An interface between two proteins has to bury oily surface without stranding the charged groups beside it. The site considered here, on a putative polyhydroxyalkanoic acid system protein from Nannocystis, posed that problem to a nanobody: its helices and loops set phenylalanines, leucines and a proline among arginines and a lysine. All structures and binding effects below came from a predictive model, not from the laboratory.

Target sequence: MAQIDIRRANPLGKAAARERTEALARRLEAKFDIRWQWRGDDLAFNAPQGPARGTTGTISVDDAHVRVQVTLPLLLRAFRGRVEDRVNDELNKLLA

Starting nanobody: EVQLVESGGGLVQAGGSLRLSCVASGITESSPFFAWYRQPPGNERDWVATIILRNIHYADSVKGRFTVSRDNAKNTLYLQMNSLEPEDTATYYCWDVLRFIWGQGTLVTVSS

Predicted starting complex, target first:
Amino acid sequence: MAQIDIRRANPLGKAAARERTEALARRLEAKFDIRWQWRGDDLAFNAPQGPARGTTGTISVDDAHVRVQVTLPLLLRAFRGRVEDRVNDELNKLLA
Amino acid sequence: EVQLVESGGGLVQAGGSLRLSCVASGITESSPFFAWYRQPPGNERDWVATIILRNIHYADSVKGRFTVSRDNAKNTLYLQMNSLEPEDTATYYCWDVLRFIWGQGTLVTVSS
């Protein structure tokens, strides 16, 4: 059950949105020690260590939408609103 | 505007100790969520430690040698580094995780 589930219209098309999603994943890897992998059109991610430890989720991309689902560990759930705001900001940048 | 400034870096011999400070300025609300990172010369930034409220987690490579503490009256986060090794040579950064704000870094050089 994801605590954060945000879906946005995709004006870029699937190929461009996939490319930008991978770029986002690489930035998150550097900042939050996130591991990630494409599984079809879903980018699955998790944080085995670092400040986001215990977080998992997916970024799903198709021609119509980009959807971000994040499951937060117990310690980080108190900050769900702040994390959700950051996810929205990153989606705004991704789809700009 | 919130700014983070690290200090306390310098040259130290292996086996020595050093305490880094990270001072937050321009804040109206203390952040409960900070991390220390380090970037060895020519390498990527590595996670060192995290403090979330009162919970502190350390990278395996520094456990038992490094300690994070906080002085809320001074809006300062500390990293106490003991039993330093040449491999600890790096620029050390503090990061306000919720605000996505990095400090500019302080260089620690550990000589053998």

Residues are numbered sequentially along each chain, not by an antibody scheme. Substitutions always belong to the nanobody, and each variant was compared with the template, the best design up to that point.

## Variant 1: E29L, V97Y, F100V

In CDR3, Phe100 lay against the target's Phe32 and Arg86, while Val97 grazed target Phe32 and Pro51. Glu29 in CDR1 had no steady partner. Predicted binding was far weaker, and no reliable pose emerged. Losing the aromatic ring or crowding position 97 could each have been responsible.

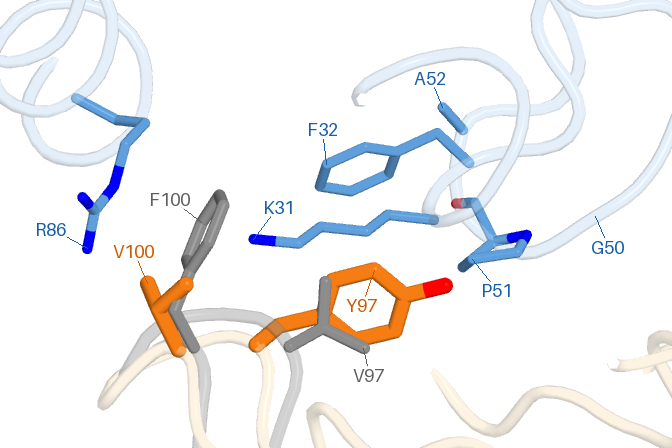
V97Y and F100V laid onto the template's pose, with old side chains gray, new ones orange and target residues, including Phe32, Pro51 and Arg86, blue. The close-ups each come from a single predicted structure, whose polar contacts are dashed; the text counts only contacts that most of the models share.

## Variant 2: H57Y, W95M

Trp95 touched the target's Lys31, Phe32 and Pro51; His57 in CDR2 only brushed target Arg53 and Leu75. Computed binding went down. Tyr57 reached Leu75, but Met95 kept only Phe32, and the nanobody's Phe33 lost target Phe79. A slim methionine probably could not span what the broad indole had covered.

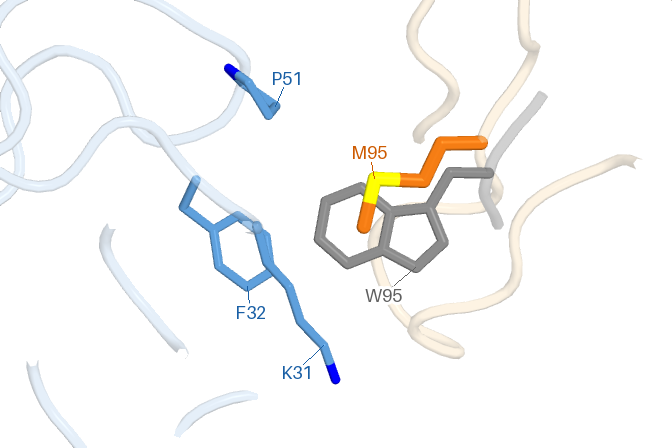
W95M beside target Lys31, Phe32 and Pro51.

## Variant 3: V97S, F100I

These substitutions replaced Val97, lightly touching target Phe32 and Pro51, and Phe100, resting on target Phe32 and Arg86. The variant was expected to be a much weaker binder. It had no dependable pose, perhaps because isoleucine lacks a flat face to offer those neighbors, though Ser97 may have shared the blame.

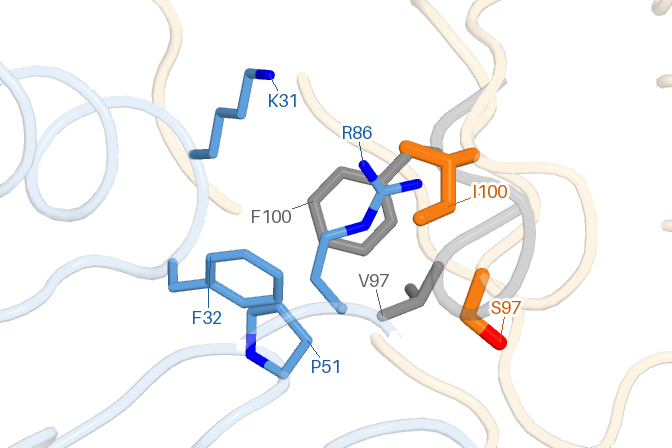
F100I and V97S laid onto the template's pose near target Phe32, Pro51 and Arg86.

## Variant 4: F33V, L53I

Phe33 in CDR1 bridged the target's Pro51, Leu76 and Phe79, and Leu53 skimmed that same Phe79. The result was predicted to bind more weakly. Val33 held only Phe79, which Ile53 now met and the nanobody's Ile52 lost. Valine seemed too short to bridge the patch.

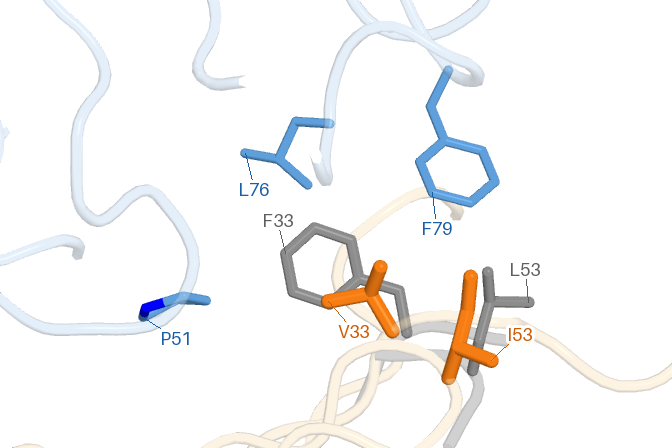
F33V and L53I with target Pro51, Leu76 and Phe79.

## Variant 5: I56T, F100W

Ile56 made no lasting contact, whereas Phe100 leaned on target Phe32 and Arg86. This variant was predicted to bind more tightly and became the template. Trp100 kept both partners, and framework Tyr37 gained side-chain contact with target Lys31. An indole offers more surface to a neighboring ring and an arginine, making it the likelier cause, although Thr56, still without a partner, was never tested alone.

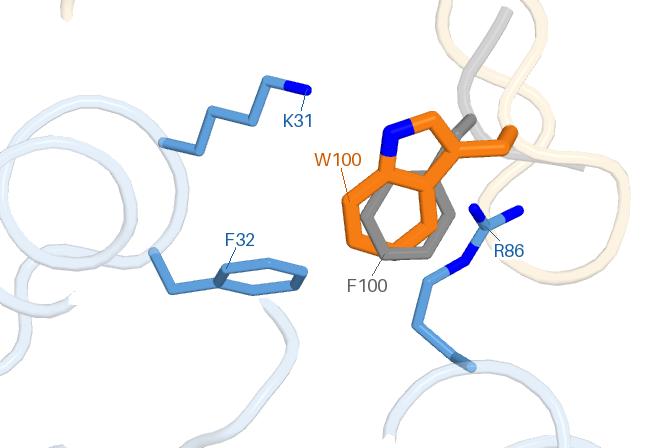
F100W beside target Lys31, Phe32 and Arg86.

## Variant 6: V97Y, L98V

Leu98 nestled against target Phe79 and Arg82, its backbone hydrogen-bonding to the arginine. Val97 sat at the edge of target Phe32 and Pro51. Computed binding fell sharply, leaving no trustworthy pose. Tyrosine may have been too bulky, or valine too short.

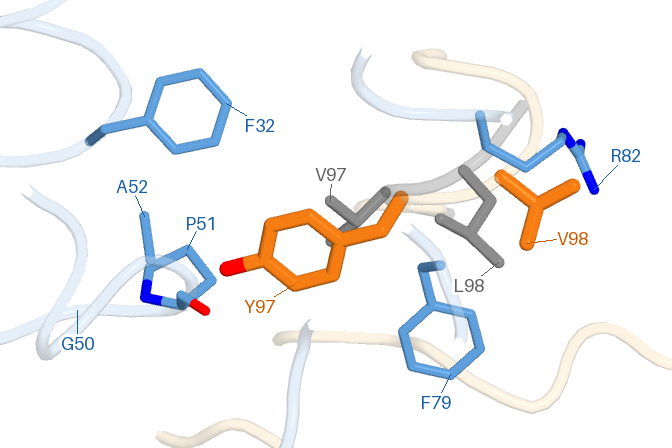
V97Y and L98V laid onto the template's pose near target Phe32, Pro51, Phe79 and Arg82.

## Variant 7: F33R, T50N

Phe33 and Thr50 both touched target Pro51, with Phe33 also covering Leu76 and Phe79. Predicted binding was much weaker. The model found no convincing pose, plausibly because a charge and an amide now faced a nonpolar patch.

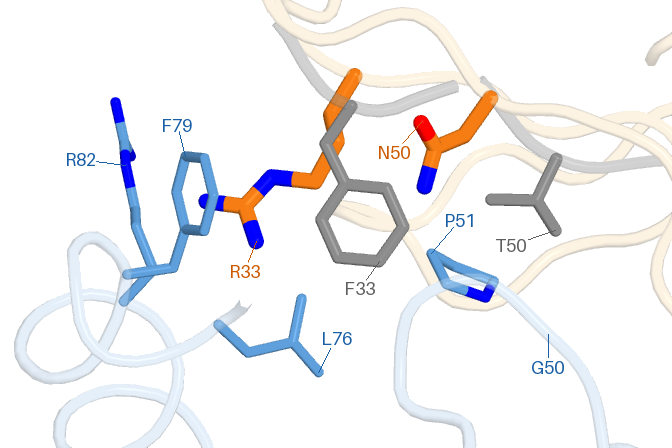
F33R and T50N with target Pro51, Leu76 and Phe79.

## Variant 8: F33N, N55S, R99Q

Phe33 spanned target Pro51, Leu76 and Phe79, Asn55 met target Leu75, and Arg99 hovered near target Arg82 and Arg86. The combination was expected to be a weaker binder. Ser55 and Gln99 behaved like their predecessors, but Asn33 retained only Phe79, and Leu98 lost its backbone bond to target Arg82. New contacts nearby apparently did not make up for the missing ring.

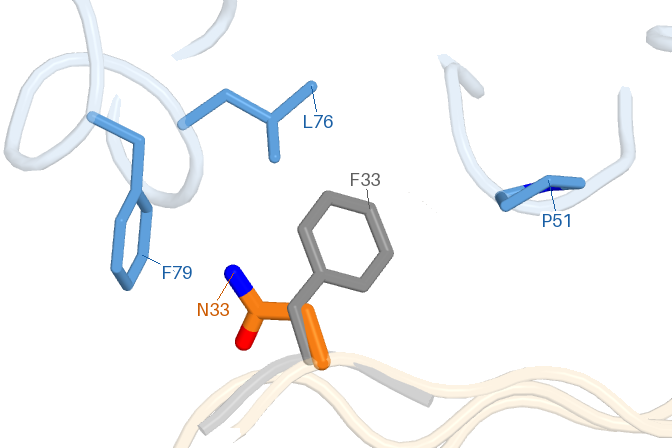
F33N beside target Pro51, Leu76 and Phe79.

## Variant 9: T50S, I52L

In CDR2, Thr50 rested on target Pro51 and Ile52 on target Leu75 and Phe79. Computed binding dropped. Both replacements kept those partners and Leu52 added Leu76, while the nanobody's Leu98 slipped off target Arg82. These small shifts did not clearly explain the result.

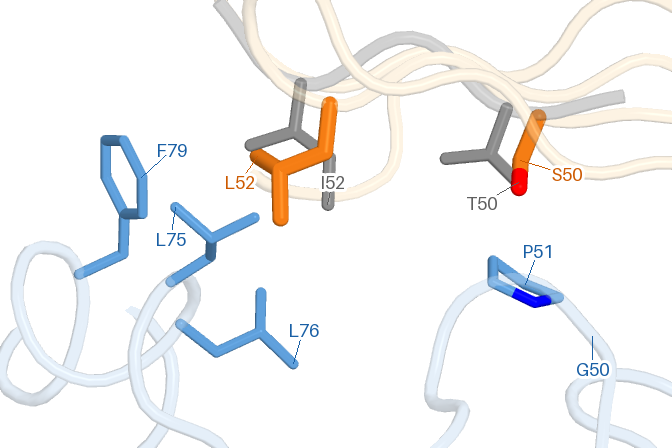
I52L and T50S with target Pro51, Leu75, Leu76 and Phe79.

## Variant 10: T50V, H57L

In this template, His57 lay along target Arg53 and hydrogen-bonded to it, and Thr50 touched target Pro51. The variant was predicted to bind far more weakly and had no credible pose. Both substitutions removed hydrogen-bonding groups, which may matter beside a charged loop.

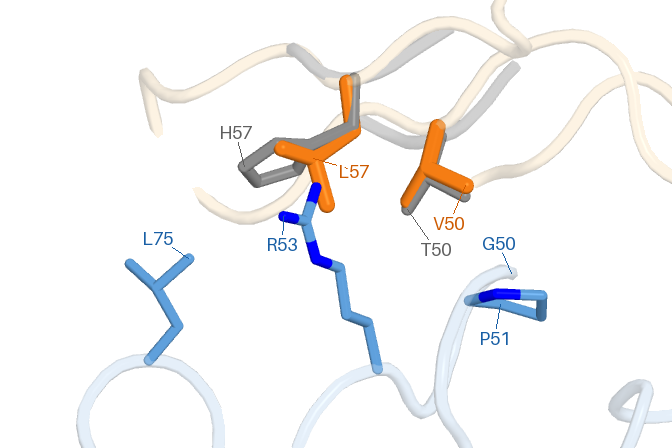
T50V and H57L near target Pro51, Arg53 and Leu75.

## Variant 11: S31L, F34Y

Neither Ser31 nor Phe34 of CDR1 contacted the target steadily. Predicted binding was stronger, and both substitutions entered the template. The new residues made no steady contacts either, but Ile52, Leu53 and Val97 gained target Leu76, Phe79 and Phe32, respectively. Tyr37 lost its side-chain contact with target Lys31, and Leu98 its bond to target Arg82. Any benefit was presumably indirect, perhaps through loop positioning.

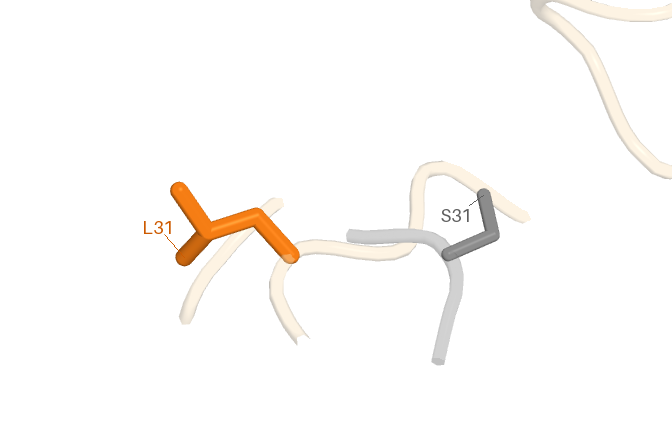
S31L, with the old binder laid onto the new pose and no target residue close enough to draw.

## Variant 12: F33N, V97L

Val97 now sat firmly against target Phe32 and Pro51, and Phe33 still covered target Pro51, Leu76 and Phe79. Computed binding went down steeply, with no reliable pose. Since F33N had left a pose intact in variant 8, Leu97 probably added to the damage.

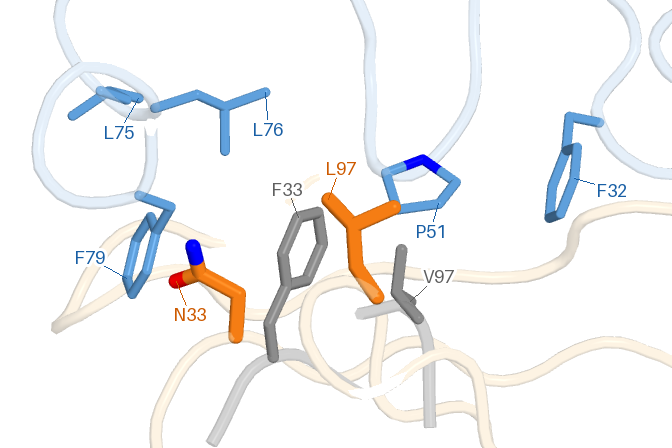
F33N and V97L with target Phe32, Pro51, Leu76 and Phe79.

## Variant 13: N55D, H57L

Asn55 touched target Leu75, and His57 hydrogen-bonded to target Arg53. This pair was predicted to bind more weakly. Asp55 stayed on Leu75, while Leu57 had no steady partner. The lost hydrogen bond and a charge placed against leucine were both plausible costs.

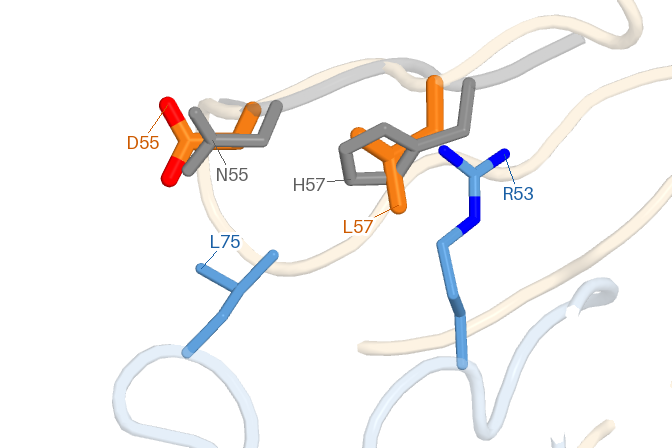
H57L and N55D near target Arg53 and Leu75.

## Variant 14: L98I, W100T

Trp100 by now reached the target's Leu28, Lys31, Phe32, Arg86 and Glu90, while Leu98 contacted target Phe79 and Arg82. Predicted binding was weaker. Ile98 kept its partners, but Thr100 merely grazed Arg86. Trp95 also lost target Pro51, and Arg99 its backbone bond to target Arg86. The indole had probably been steadying CDR3 as a whole.

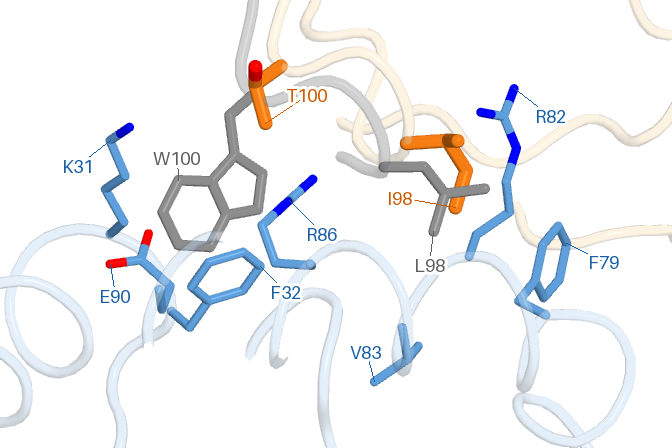
W100T and L98I with target Phe32, Phe79, Arg82, Arg86 and Glu90.

## Variant 15: I52W, W95F, L98Y

Ile52 touched target Leu75, Leu76 and Phe79; Trp95 touched target Lys31, Phe32 and Pro51; and Leu98 touched target Phe79 and Arg82. The variant was expected to be a far weaker binder. No dependable pose remained. Two larger rings may have crowded Phe79, though shrinking Trp95 could also have hurt.

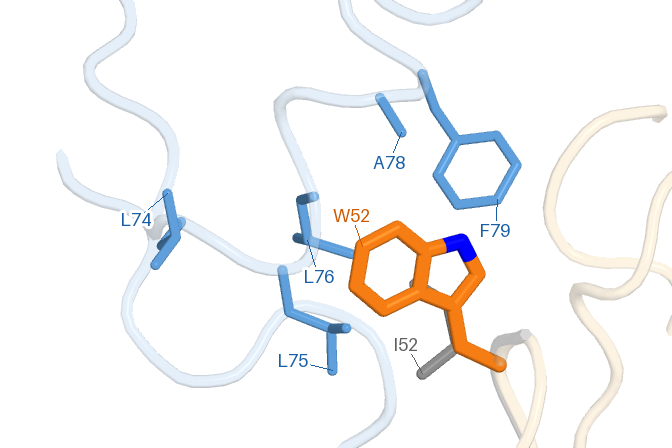
I52W laid onto the template's pose near target Leu75, Leu76 and Phe79.

## Variant 16: P32L, F33W, R54D

Pro32 and Arg54 had no steady partners in this template, and Phe33 lay across target Pro51, Leu76 and Phe79. Computed binding went up, and all three substitutions were carried forward. Trp33 kept those partners, added target Ala52 and Val83, and hydrogen-bonded to the Pro51 backbone. Leu32 reached target Phe79, His57 bonded to the backbone of target Gly50, and Asp54 stayed free. Fuller coverage of the nonpolar patch likely helped, though no substitution was isolated.

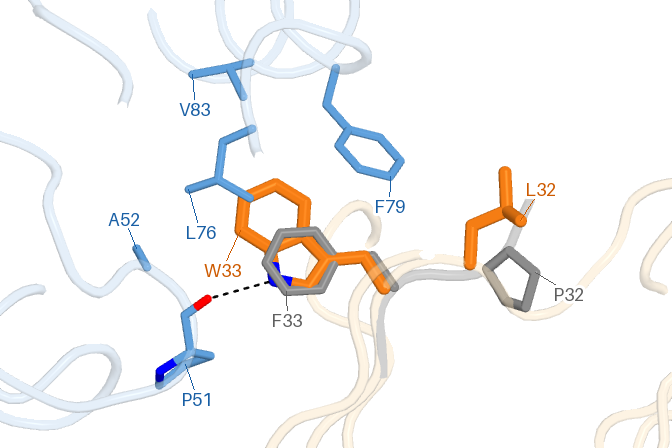
F33W and P32L with target Pro51, Ala52, Leu76, Phe79 and Val83.

## Variant 17: L32I, T50D, L98G

Leu32 met target Phe79, and Thr50 target Pro51. Leu98 contacted target Phe79 and Arg82, with a backbone bond to Arg86. Predicted binding was weaker. Ile32 and Asp50 kept their partners, and Asp50 formed a salt bridge with target Arg53, but Gly98 only brushed Arg82. Trp33 no longer lay against target Pro51 or Ala52, and Tyr37 lost its bond to the target's Lys31 backbone. The new ion pair apparently could not repay those losses.

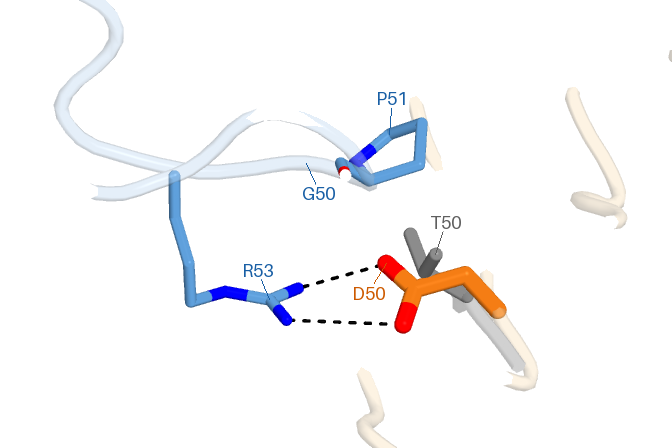
T50D near target Gly50, Pro51 and Arg53.

## The final design

Variant 16 was the best overall, with a confidently modelled interface and far stronger predicted binding than the start. It carried S31L, P32L, F33W, F34Y, R54D, I56T and F100W.

Final nanobody: EVQLVESGGGLVQAGGSLRLSCVASGITESLLWYAWYRQPPGNERDWVATIILDNTHYADSVKGRFTVSRDNAKNTLYLQMNSLEPEDTATYYCWDVLRWIWGQGTLVTVSS

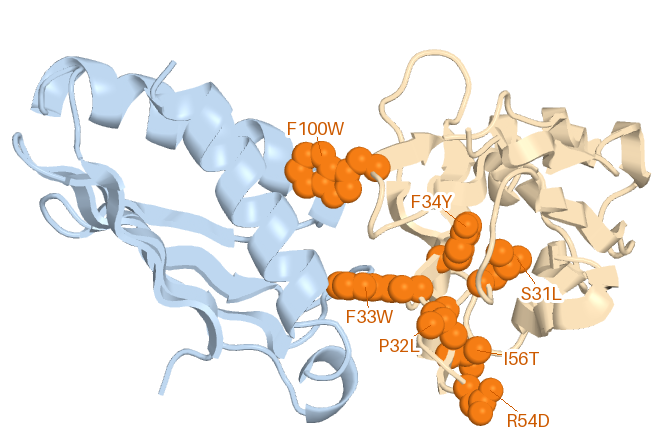
The final complex, target pale blue and nanobody pale orange, with side chains that differ from the start as orange spheres.

The predictions favored three nanobody tryptophans: Trp33 across target Pro51, Leu76, Phe79 and Val83; Trp95 over target Lys31, Phe32 and Pro51; and Trp100 against target Leu28, Phe32 and Arg86. Around them, they favored aliphatic side chains, with Leu32, Ile52, Leu53 and Leu98 surrounding target Phe79, and the compact Val97 beside target Phe32.

Polar groups completed the modelled interface. Tyr37 and His57 bonded to the target's backbone, Glu29 paired with target Arg82, and the CDR3 backbone bonded to target Arg86. Thr50 and framework Trp47 flanked target Pro51.

The predictions disfavored smaller side chains at nanobody positions 33, 95 and 100, and every variant that replaced Thr50, Ile52, His57, Val97 or Leu98. Because substitutions always came in groups, these are tendencies rather than rules for single residues.